The target is a sulfurtransferase from Gammaproteobacteria.

Target sequence: MLLPDHRRIAVDQDGFLLSLTDWNAEVAAAIARADSIELTSAHWEIITLVQDFYQQTGLSPATRALVKLVAQQAGPDKGKSIYLMKLFGGKPALSISRIAGLPRPANCF

Starting nanobody, numbered sequentially rather than by an antibody scheme: QLQLVESGGGLVQAGGSMRLSCAASRNVGRWYKGWHRQAPGKQRELVANIIEDYTTYADSVKGRFTISRDNTKNTVYLQMNSLKVEDTAVYYCAASESGFQFAYWGQGTQVTVSS

Predicted structure:
């Protein structure tokens, strides 16, 4: 993947980072922009929650766990599939993990 | 290579205010940055983080502390208001260029809140 400053970042065929240590805010924005997403404070709230979850558990949350996590940490109005889809598109668990520099969620539909 | 140097700590009376500064030796504008603190006999704890314009705070400091930055000076700030004796700790600045675990830490600045 080519960054705006012409640096190259290694991704797989689905755009997931090959190395978590390559992640930063510029990389996250570039991954999101490839999906036509402009990151806002609302996006960063979800991204940081999922990164914290990964640090605690070693797992990227699949859809049901993601919704529960967001409901518990950011509030029930945000812990809804339609809210997350509005921010991240039709497969929010997959898109969030990709943008956050995390592995694919297990059994993600 | 990055050096982080904290300043602005010292003695302050309860209810008072203090601003901590963290000077970075190079541009850290898009880096993940934060403040941590360690009170005697306790584990180091998160105080505040900033990434881009998004900020997070520990519950114990919400409404009293504000993290901010000045990227033209490569500096991160922690404004501390309504200080309590419980805020007494060594405060550390931390940063990460890549990944979301902090890789660089300052040496710390002592904040002592007296009653």
């Amino acid at each position: 993947m080519l960054l705006p400053d012409h640096r190259r970042i290694a991704v797989d065929q689905d755009g997931f980072l090959l190395s978590l240590t390559d992640w930063n805010a510029e990389v996250a924005a570039a991954i999101a922009r490839a999906d036509s997403i402009e990151l806002t404070s609302a996006h960063w709230e979800i991204i940081t929650l999922v990164q914290d979850f990964y640090q605690q558990t070693g797992l990227s949350p699949a859809t049901r766990a993601l919704v529960k996590l967001v409901a518990q940490q950011a509030g029930p109005d945000k812990g809804k599939s339609i809210y997350l889809m509005k921010l991240f598109g039709g497969k929010p668990a997959l898109s969030i993990s990709r943008i956050a520099g995390l592995p694919r969620p297990a059994n993600c539909f | 290579q990055l050096q982080l140097v904290e300043s602005g700590g010292g003695l302050v009376q309860a209810g008072g205010s203090m601003r901590l500064s963290c000077a970075a030796s190079r541009n850290v504008g898009r880096w993940y940055k934060g403040w941590h603190r360690q009170a005697p006999g306790k584990q180091r704890e998160l105080v505040a983080n900033i990434i881009e314009d998004y900020t997070t705070y520990a519950d114990s400091v919400k409404g009293r502390f504000t993290i901010s930055r000045d990227n033209t000076k490569n500096t991160v700030y922690l404004q501390m208001n309504s200080l309590k004796v419980e805020d007494t700790a060594v405060y550390y600045c931390a940063a990460s260029e890549s990944g979301f675990q902090f890789a660089y830490w300052g040496q710390g600045t002592q904040v002592t809140v007296s009653s």

All structures and binding effects described here are predicted by computer, and none has been measured in a lab.

Round 1 makes two swaps in the nanobody, Y54R in CDR2 and E97V in CDR3. The starting design has no reliable placement on the target, so neither Tyr54 nor Glu97 has known partners. The pair scores below the start and is dropped. It adds a positive charge and removes a negative one, but its placement is also uncertain, so contacts cannot explain the result.

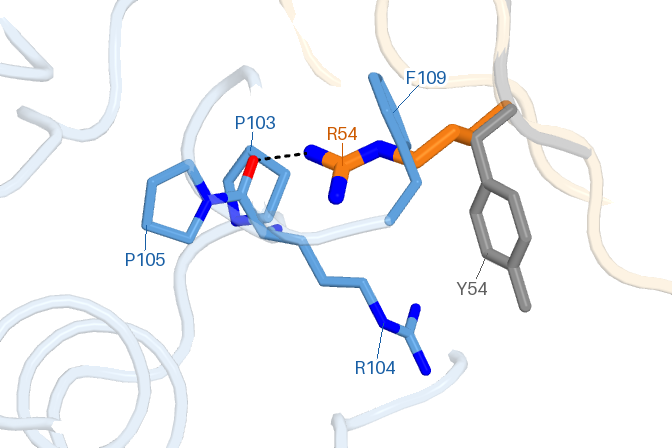
Y54R near target Pro103, Arg104, Pro105 and Phe109, with the old binder overlaid on the new pose (old side chain gray, new one orange, target residues blue). In every panel, a dashed line is a polar contact in that particular model; the text follows the consensus of the predictions, so the two can differ.

Round 2 combines Y54W with F100L, enlarging an aromatic ring in CDR2 and trading one in CDR3 for a branched aliphatic chain. Neither original ring has contacts that can be trusted. The result is a predicted loss against the start. The variant finds no dependable pose, and the effects of the two swaps cannot be separated.

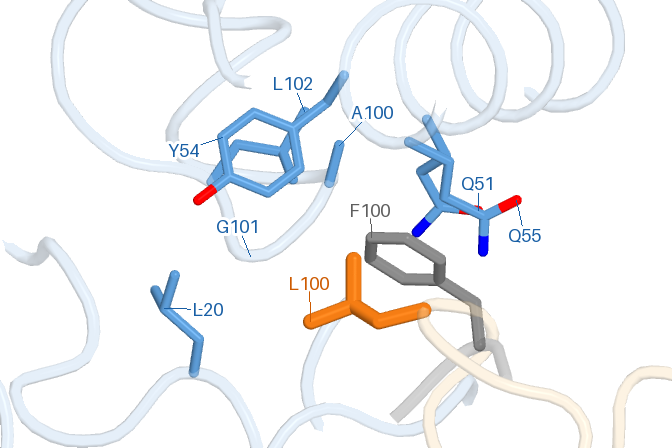
F100L among target Leu20, Gln51, Tyr54, Gln55 and Leu102.

Round 3 tries Q101S, shortening a CDR3 glutamine whose partners are unknown. It is inferior to the start by the score. Serine stays polar but has less reach for hydrogen bonding, which might matter, though there is no firm pose to check that against.

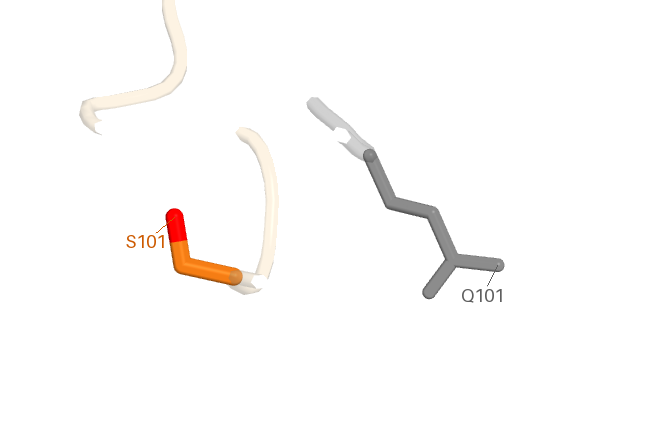
Q101S, with the old binder overlaid on the new pose and no target residue near enough to draw.

In round 4, I51L replaces a CDR2 isoleucine, also without assigned contacts, with its isomer. The start scores above this variant, and the placement remains unresolved. Since size and hydrophobicity hardly change, the position may be sensitive to where the side chain branches.

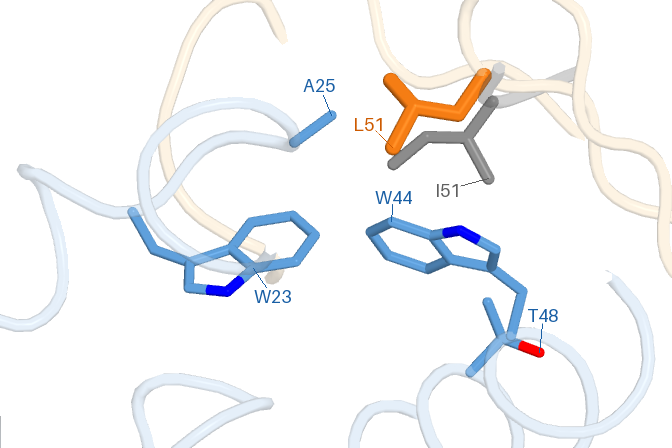
I51L beside target Trp23, Ala25, Trp44 and Thr48.

Round 5 pairs Y54K with G99F, putting a flexible cation in CDR2 and a large ring where CDR3 has no side chain. What the old residues touch is unknown. This is a predicted loss against the start, with no trustworthy pose. Losing the tyrosine ring or the glycine's backbone freedom could each be responsible.

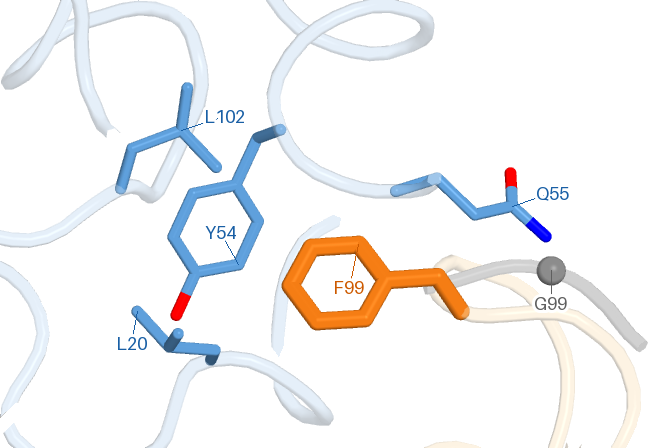
G99F near target Leu20, Tyr54, Gln55 and Leu102, with the old binder overlaid on the new pose.

Round 6 changes two CDR3 neighbors of uncertain role with S98F and G99D. The variant scores below the start. Added bulk next to a new negative charge could disturb the loop, but the modelled complex is too uncertain to show it.

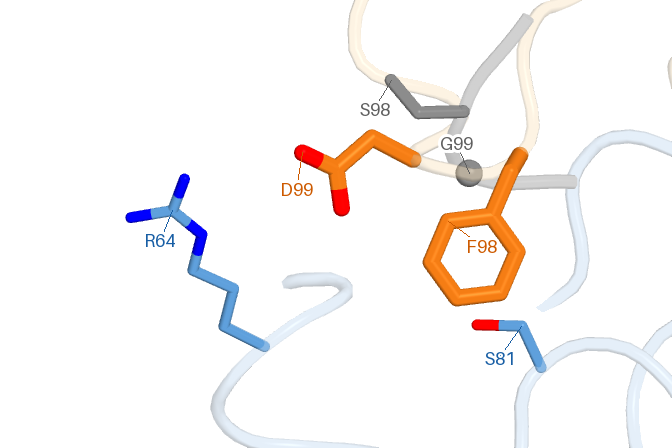
S98F and G99D near target Arg64 and Ser81, with the old binder overlaid on the new pose.

Round 7 tests I51T, which keeps the beta branch of binder Ile51 in a smaller, more polar residue. By the score it is inferior to the start, and there are no dependable contacts before or after. Read alongside the leucine result, it suggests that both the shape and the hydrophobic bulk of isoleucine count.

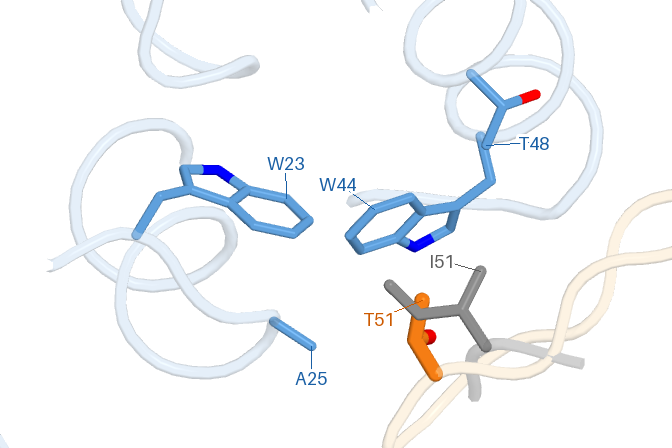
I51T beside target Trp23, Ala25, Trp44 and Thr48.

Round 8 puts adjacent tryptophans into CDR2 with I51W and E52W, replacing residues with no established partners. The outcome is a predicted loss relative to the start, and the nanobody still has no settled position. Two indole rings may be more than this stretch of loop can accommodate.

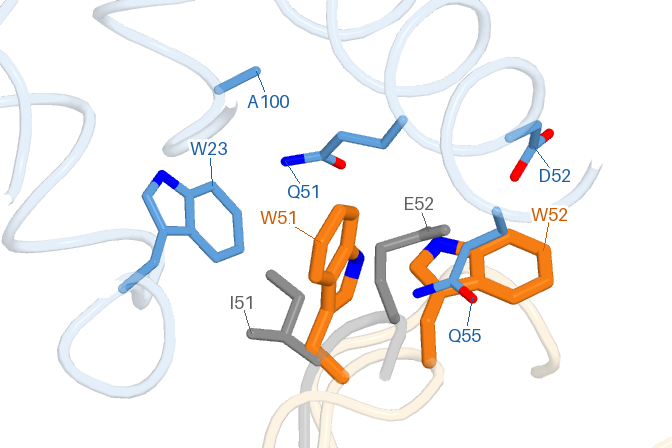
I51W and E52W near target Trp23, Gln51, Asp52 and Gln55, with the old binder overlaid on the new pose.

Round 9 applies Y54Q alone, giving the binder an amide in place of a tyrosine whose contacts are undefined. It scores below the start. No convincing pose emerges, but the single swap hints that hydrogen-bonding ability is not enough to replace the ring.

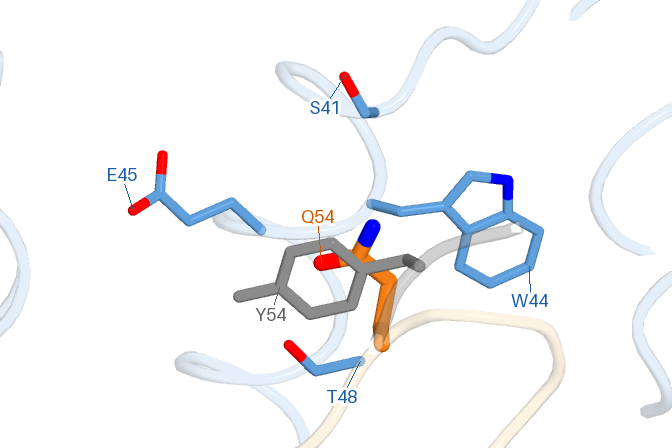
Y54Q beside target Ser41, Trp44, Glu45 and Thr48.

Round 10 joins I51L to E97T, which exchanges the CDR3 glutamate for a short, neutral, branched residue. Neither old side chain can be located on the target. The combination is inferior to the start by the score, and its pose is doubtful. Because I51L is already a predicted loss alone, this says little about threonine.

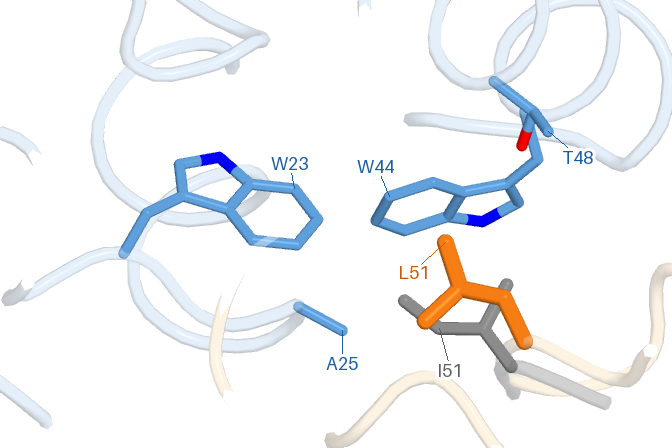
I51L with target Trp23, Ala25, Trp44 and Thr48.

Round 11 makes binder position 54 acidic with Y54E, again without known contacts for the tyrosine. This is a predicted loss with no reliable pose, so the start remains the best design so far. Both single swaps here remove the aromatic ring, which suggests that it is useful.

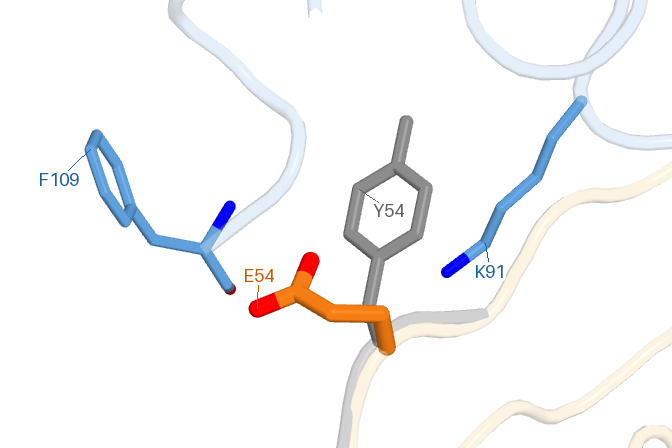
Y54E near target Lys91 and Phe109, with the old binder overlaid on the new pose.

Round 12 trims two CDR3 side chains of unknown contacts with E97S and F100I. The variant scores above the start and becomes the best design so far, carrying both swaps forward. Its pose is also clear enough to read. Binder Ser97 lightly brushes target Trp23, Asn24 and Ala25, while binder Ile100 makes a backbone hydrogen bond to target Gln55. Shedding a charge and some bulk may let CDR3 settle against the target, although neither swap can take the credit alone.

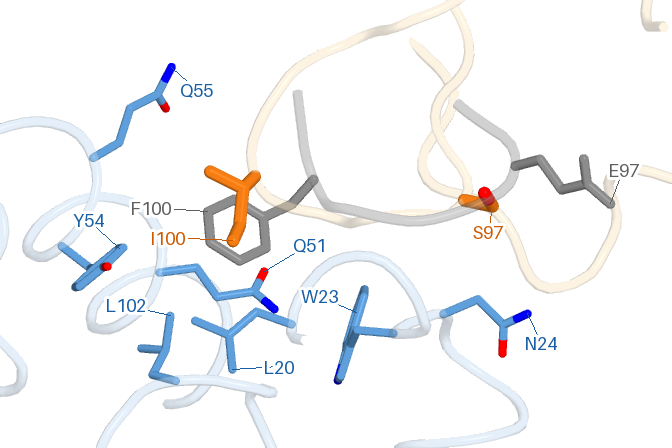
F100I and E97S among target Leu20, Trp23, Asn24, Gln51, Tyr54, Gln55 and Leu102.

Round 13 applies S97V to the serine that grazes target Trp23, Asn24 and Ala25. It is a predicted loss against the best design so far, so Ser97 stays. With valine, the placement becomes unreliable again. A reasonable inference is that this spot suits a small, unbranched polar residue, which also fits the unresolved poses of the earlier designs carrying glutamate, valine or threonine here.

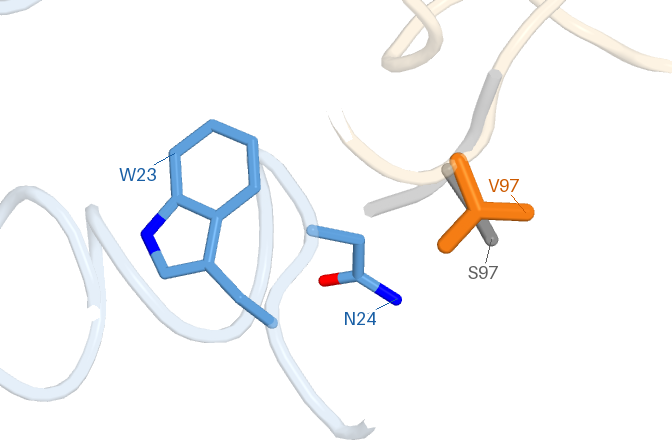
S97V next to target Trp23 and Asn24.

Round 14 introduces two histidines, E52H and I100H. Binder Glu52 rests against target Trp44, and Ile100 has its backbone hydrogen bond to target Gln55. The variant scores far below the best design so far, and neither swap is kept. It has no dependable pose, so new contacts offer no explanation. A polar imidazole may be a poor substitute for the aliphatic residue at 100, but the change beside target Trp44 could matter just as much.

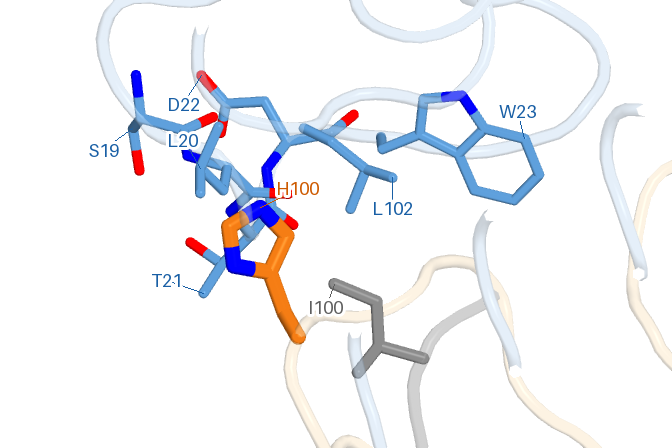
I100H near target Leu20, Thr21, Trp23 and Leu102, with the variant overlaid on the earlier design's pose.

Round 15 combines G99R with I100V. Binder Gly99 only skims target Trp23 and Gln51, and Ile100 hydrogen-bonds through its backbone to target Gln55. The result is a large predicted gain, and both swaps enter the best design so far.

Arg99 lies along target Thr48, Gln51 and Asp52, making a backbone hydrogen bond to Gln51 and a salt bridge with Asp52. Val100 nestles against target Gln51, Tyr54 and Gln55. Elsewhere, binder Tyr32 leaves target Gln51 and hydrogen-bonds to Thr48 instead, while binder Tyr54 loses its contact with that threonine. Binder Ser98 now meets target Trp23, and binder Gln101 hydrogen-bonds to the backbone of the same tryptophan. Arginine plausibly suits this helix because its long stem covers surface that glycine cannot and its tip pairs with an acid. The smaller valine may help the loop seat, so the gain belongs to the pair.

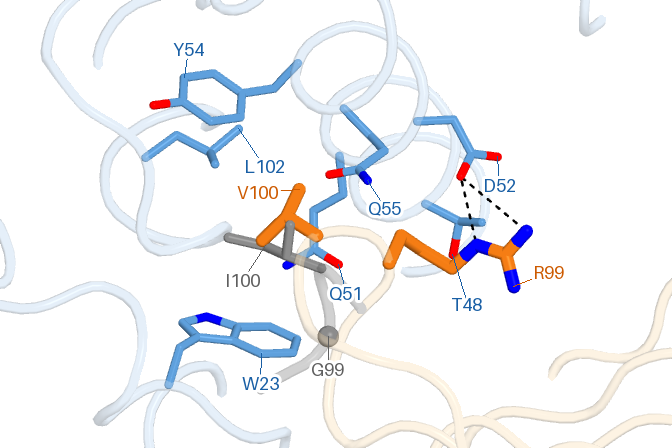
I100V and G99R among target Trp23, Thr48, Gln51, Asp52, Tyr54 and Gln55.

Round 16 tries V28M with V100I. Binder Val28, in CDR1, has no persistent contact with the target, whereas Val100 sits against target Gln51, Tyr54 and Gln55. By the score, the variant is far inferior to the best design so far, and both valines stay.

Met28 makes no lasting contact either. Ile100 keeps target Gln51 and Tyr54 but touches Leu102 in place of Gln55. Binder Gln101 loses its hydrogen bond to the target Trp23 backbone, and binder Tyr32 regains one to target Gln51. The extra carbon may nudge CDR3 out of position. However, isoleucine is part of the predicted gain in round 12, so any penalty may depend on its neighbors, and an indirect effect of Met28 on CDR1 cannot be excluded.

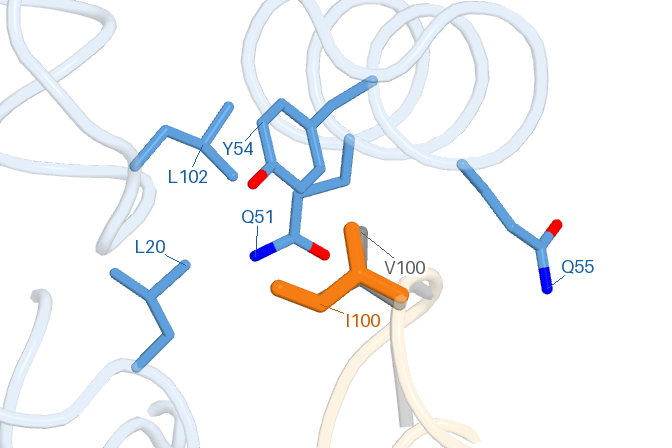
V100I among target Leu20, Gln51, Tyr54, Gln55 and Leu102.

Round 17 pairs Y54N with Q101E. Binder Tyr54 spans target Ser41, Trp44 and Glu45, and Gln101 hydrogen-bonds to the backbone of target Trp23. A large predicted loss follows, leaving the best design so far unchanged.

Asn54 reaches only target Trp44, and Glu101 just grazes target Thr21. Binder Arg30 comes away from target Ala25 and binder Val100 from target Gln55, while binder Tyr32 picks up a hydrogen bond to target Gln51. Either swap could be costly. Asparagine covers much less of a helix than tyrosine does, and glutamate lacks the amide group that lets glutamine donate a hydrogen bond to a backbone carbonyl.

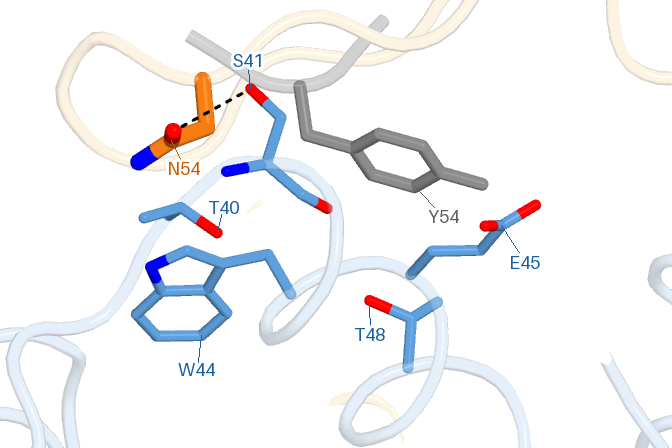
Y54N beside target Thr40, Ser41, Trp44, Glu45 and Thr48.

Round 18 makes the CDR1 swap R30K, where the arginine leans on target Ala25 and Glu26. The variant is superior by the score to the best design so far, and the swap is kept. Lys30 retains both partners, adds target Asn24 and forms a backbone-to-backbone hydrogen bond with Ala25. Binder Ile51 also comes into contact with that alanine. Since the charge is unchanged, the likely reason is shape: lysine's slimmer tip may let the two backbones approach more closely.

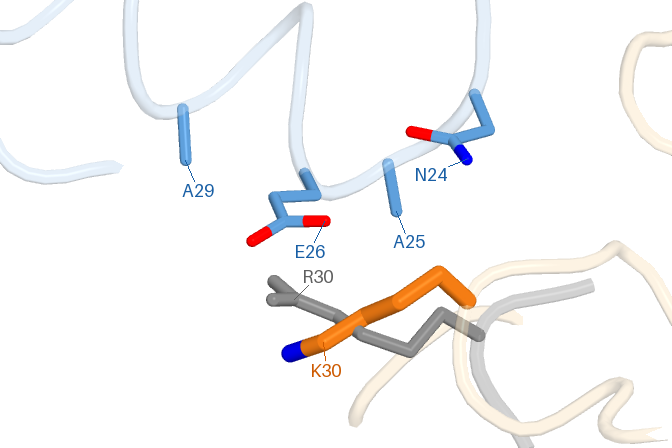
R30K next to target Asn24, Ala25, Glu26 and Ala29.

The round 18 design is the best overall. It differs from the start by R30K, E97S, G99R and F100V, scores far above it, and has a confidently predicted interface.

Final sequence: QLQLVESGGGLVQAGGSMRLSCAASRNVGKWYKGWHRQAPGKQRELVANIIEDYTTYADSVKGRFTISRDNTKNTVYLQMNSLKVEDTAVYYCAASSSRVQFAYWGQGTQVTVSS

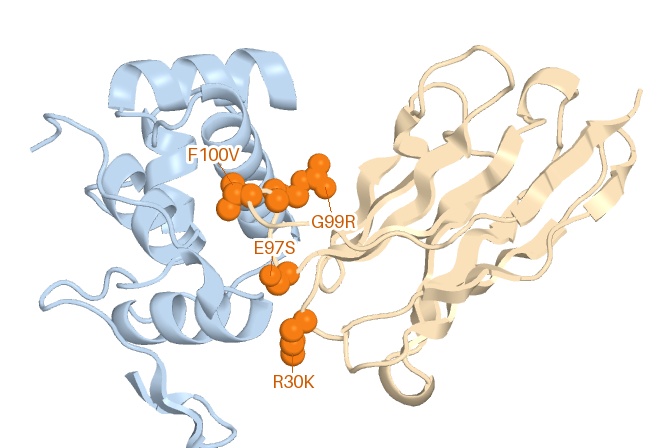
The whole final complex, with the target pale blue, the binder pale orange and the side chains that differ from the start as orange spheres.

The predictions favor a binder that covers two neighboring areas of this target: the helical face from Ser41 to Gln55, and the stretch from Thr21 to Glu26. On the helical face, they favor a long cation at binder position 99 to pair with target Asp52, together with a compact hydrophobic valine at 100 against target Gln51, Tyr54 and Gln55. Binder Tyr32 adds a hydrogen bond to target Thr48 and touches Trp23. In CDR2, binder Ile51 and Glu52 bridge target Ala25 and Trp44, and binder Tyr54 supplies a broad ring over target Ser41, Trp44 and Glu45.

Along the other stretch, the preference is for lysine over arginine at binder position 30, allowing a backbone hydrogen bond with target Ala25, and for a small serine at 97. Binder Ser98 rests on target Trp23, and the neutral Gln101 lies against target Thr21 in the final model.

Single swaps argue against leucine or threonine at binder position 51, glutamine or glutamate at 54, valine at 97 and serine at 101, although none of those variants has a reliable pose. Paired swaps, where the cause is less certain, also count against extra tryptophans in CDR2, histidines at 52 and 100, asparagine at 54 with an acid at 101, and methionine at 28 with isoleucine at 100 once Arg99 is in place.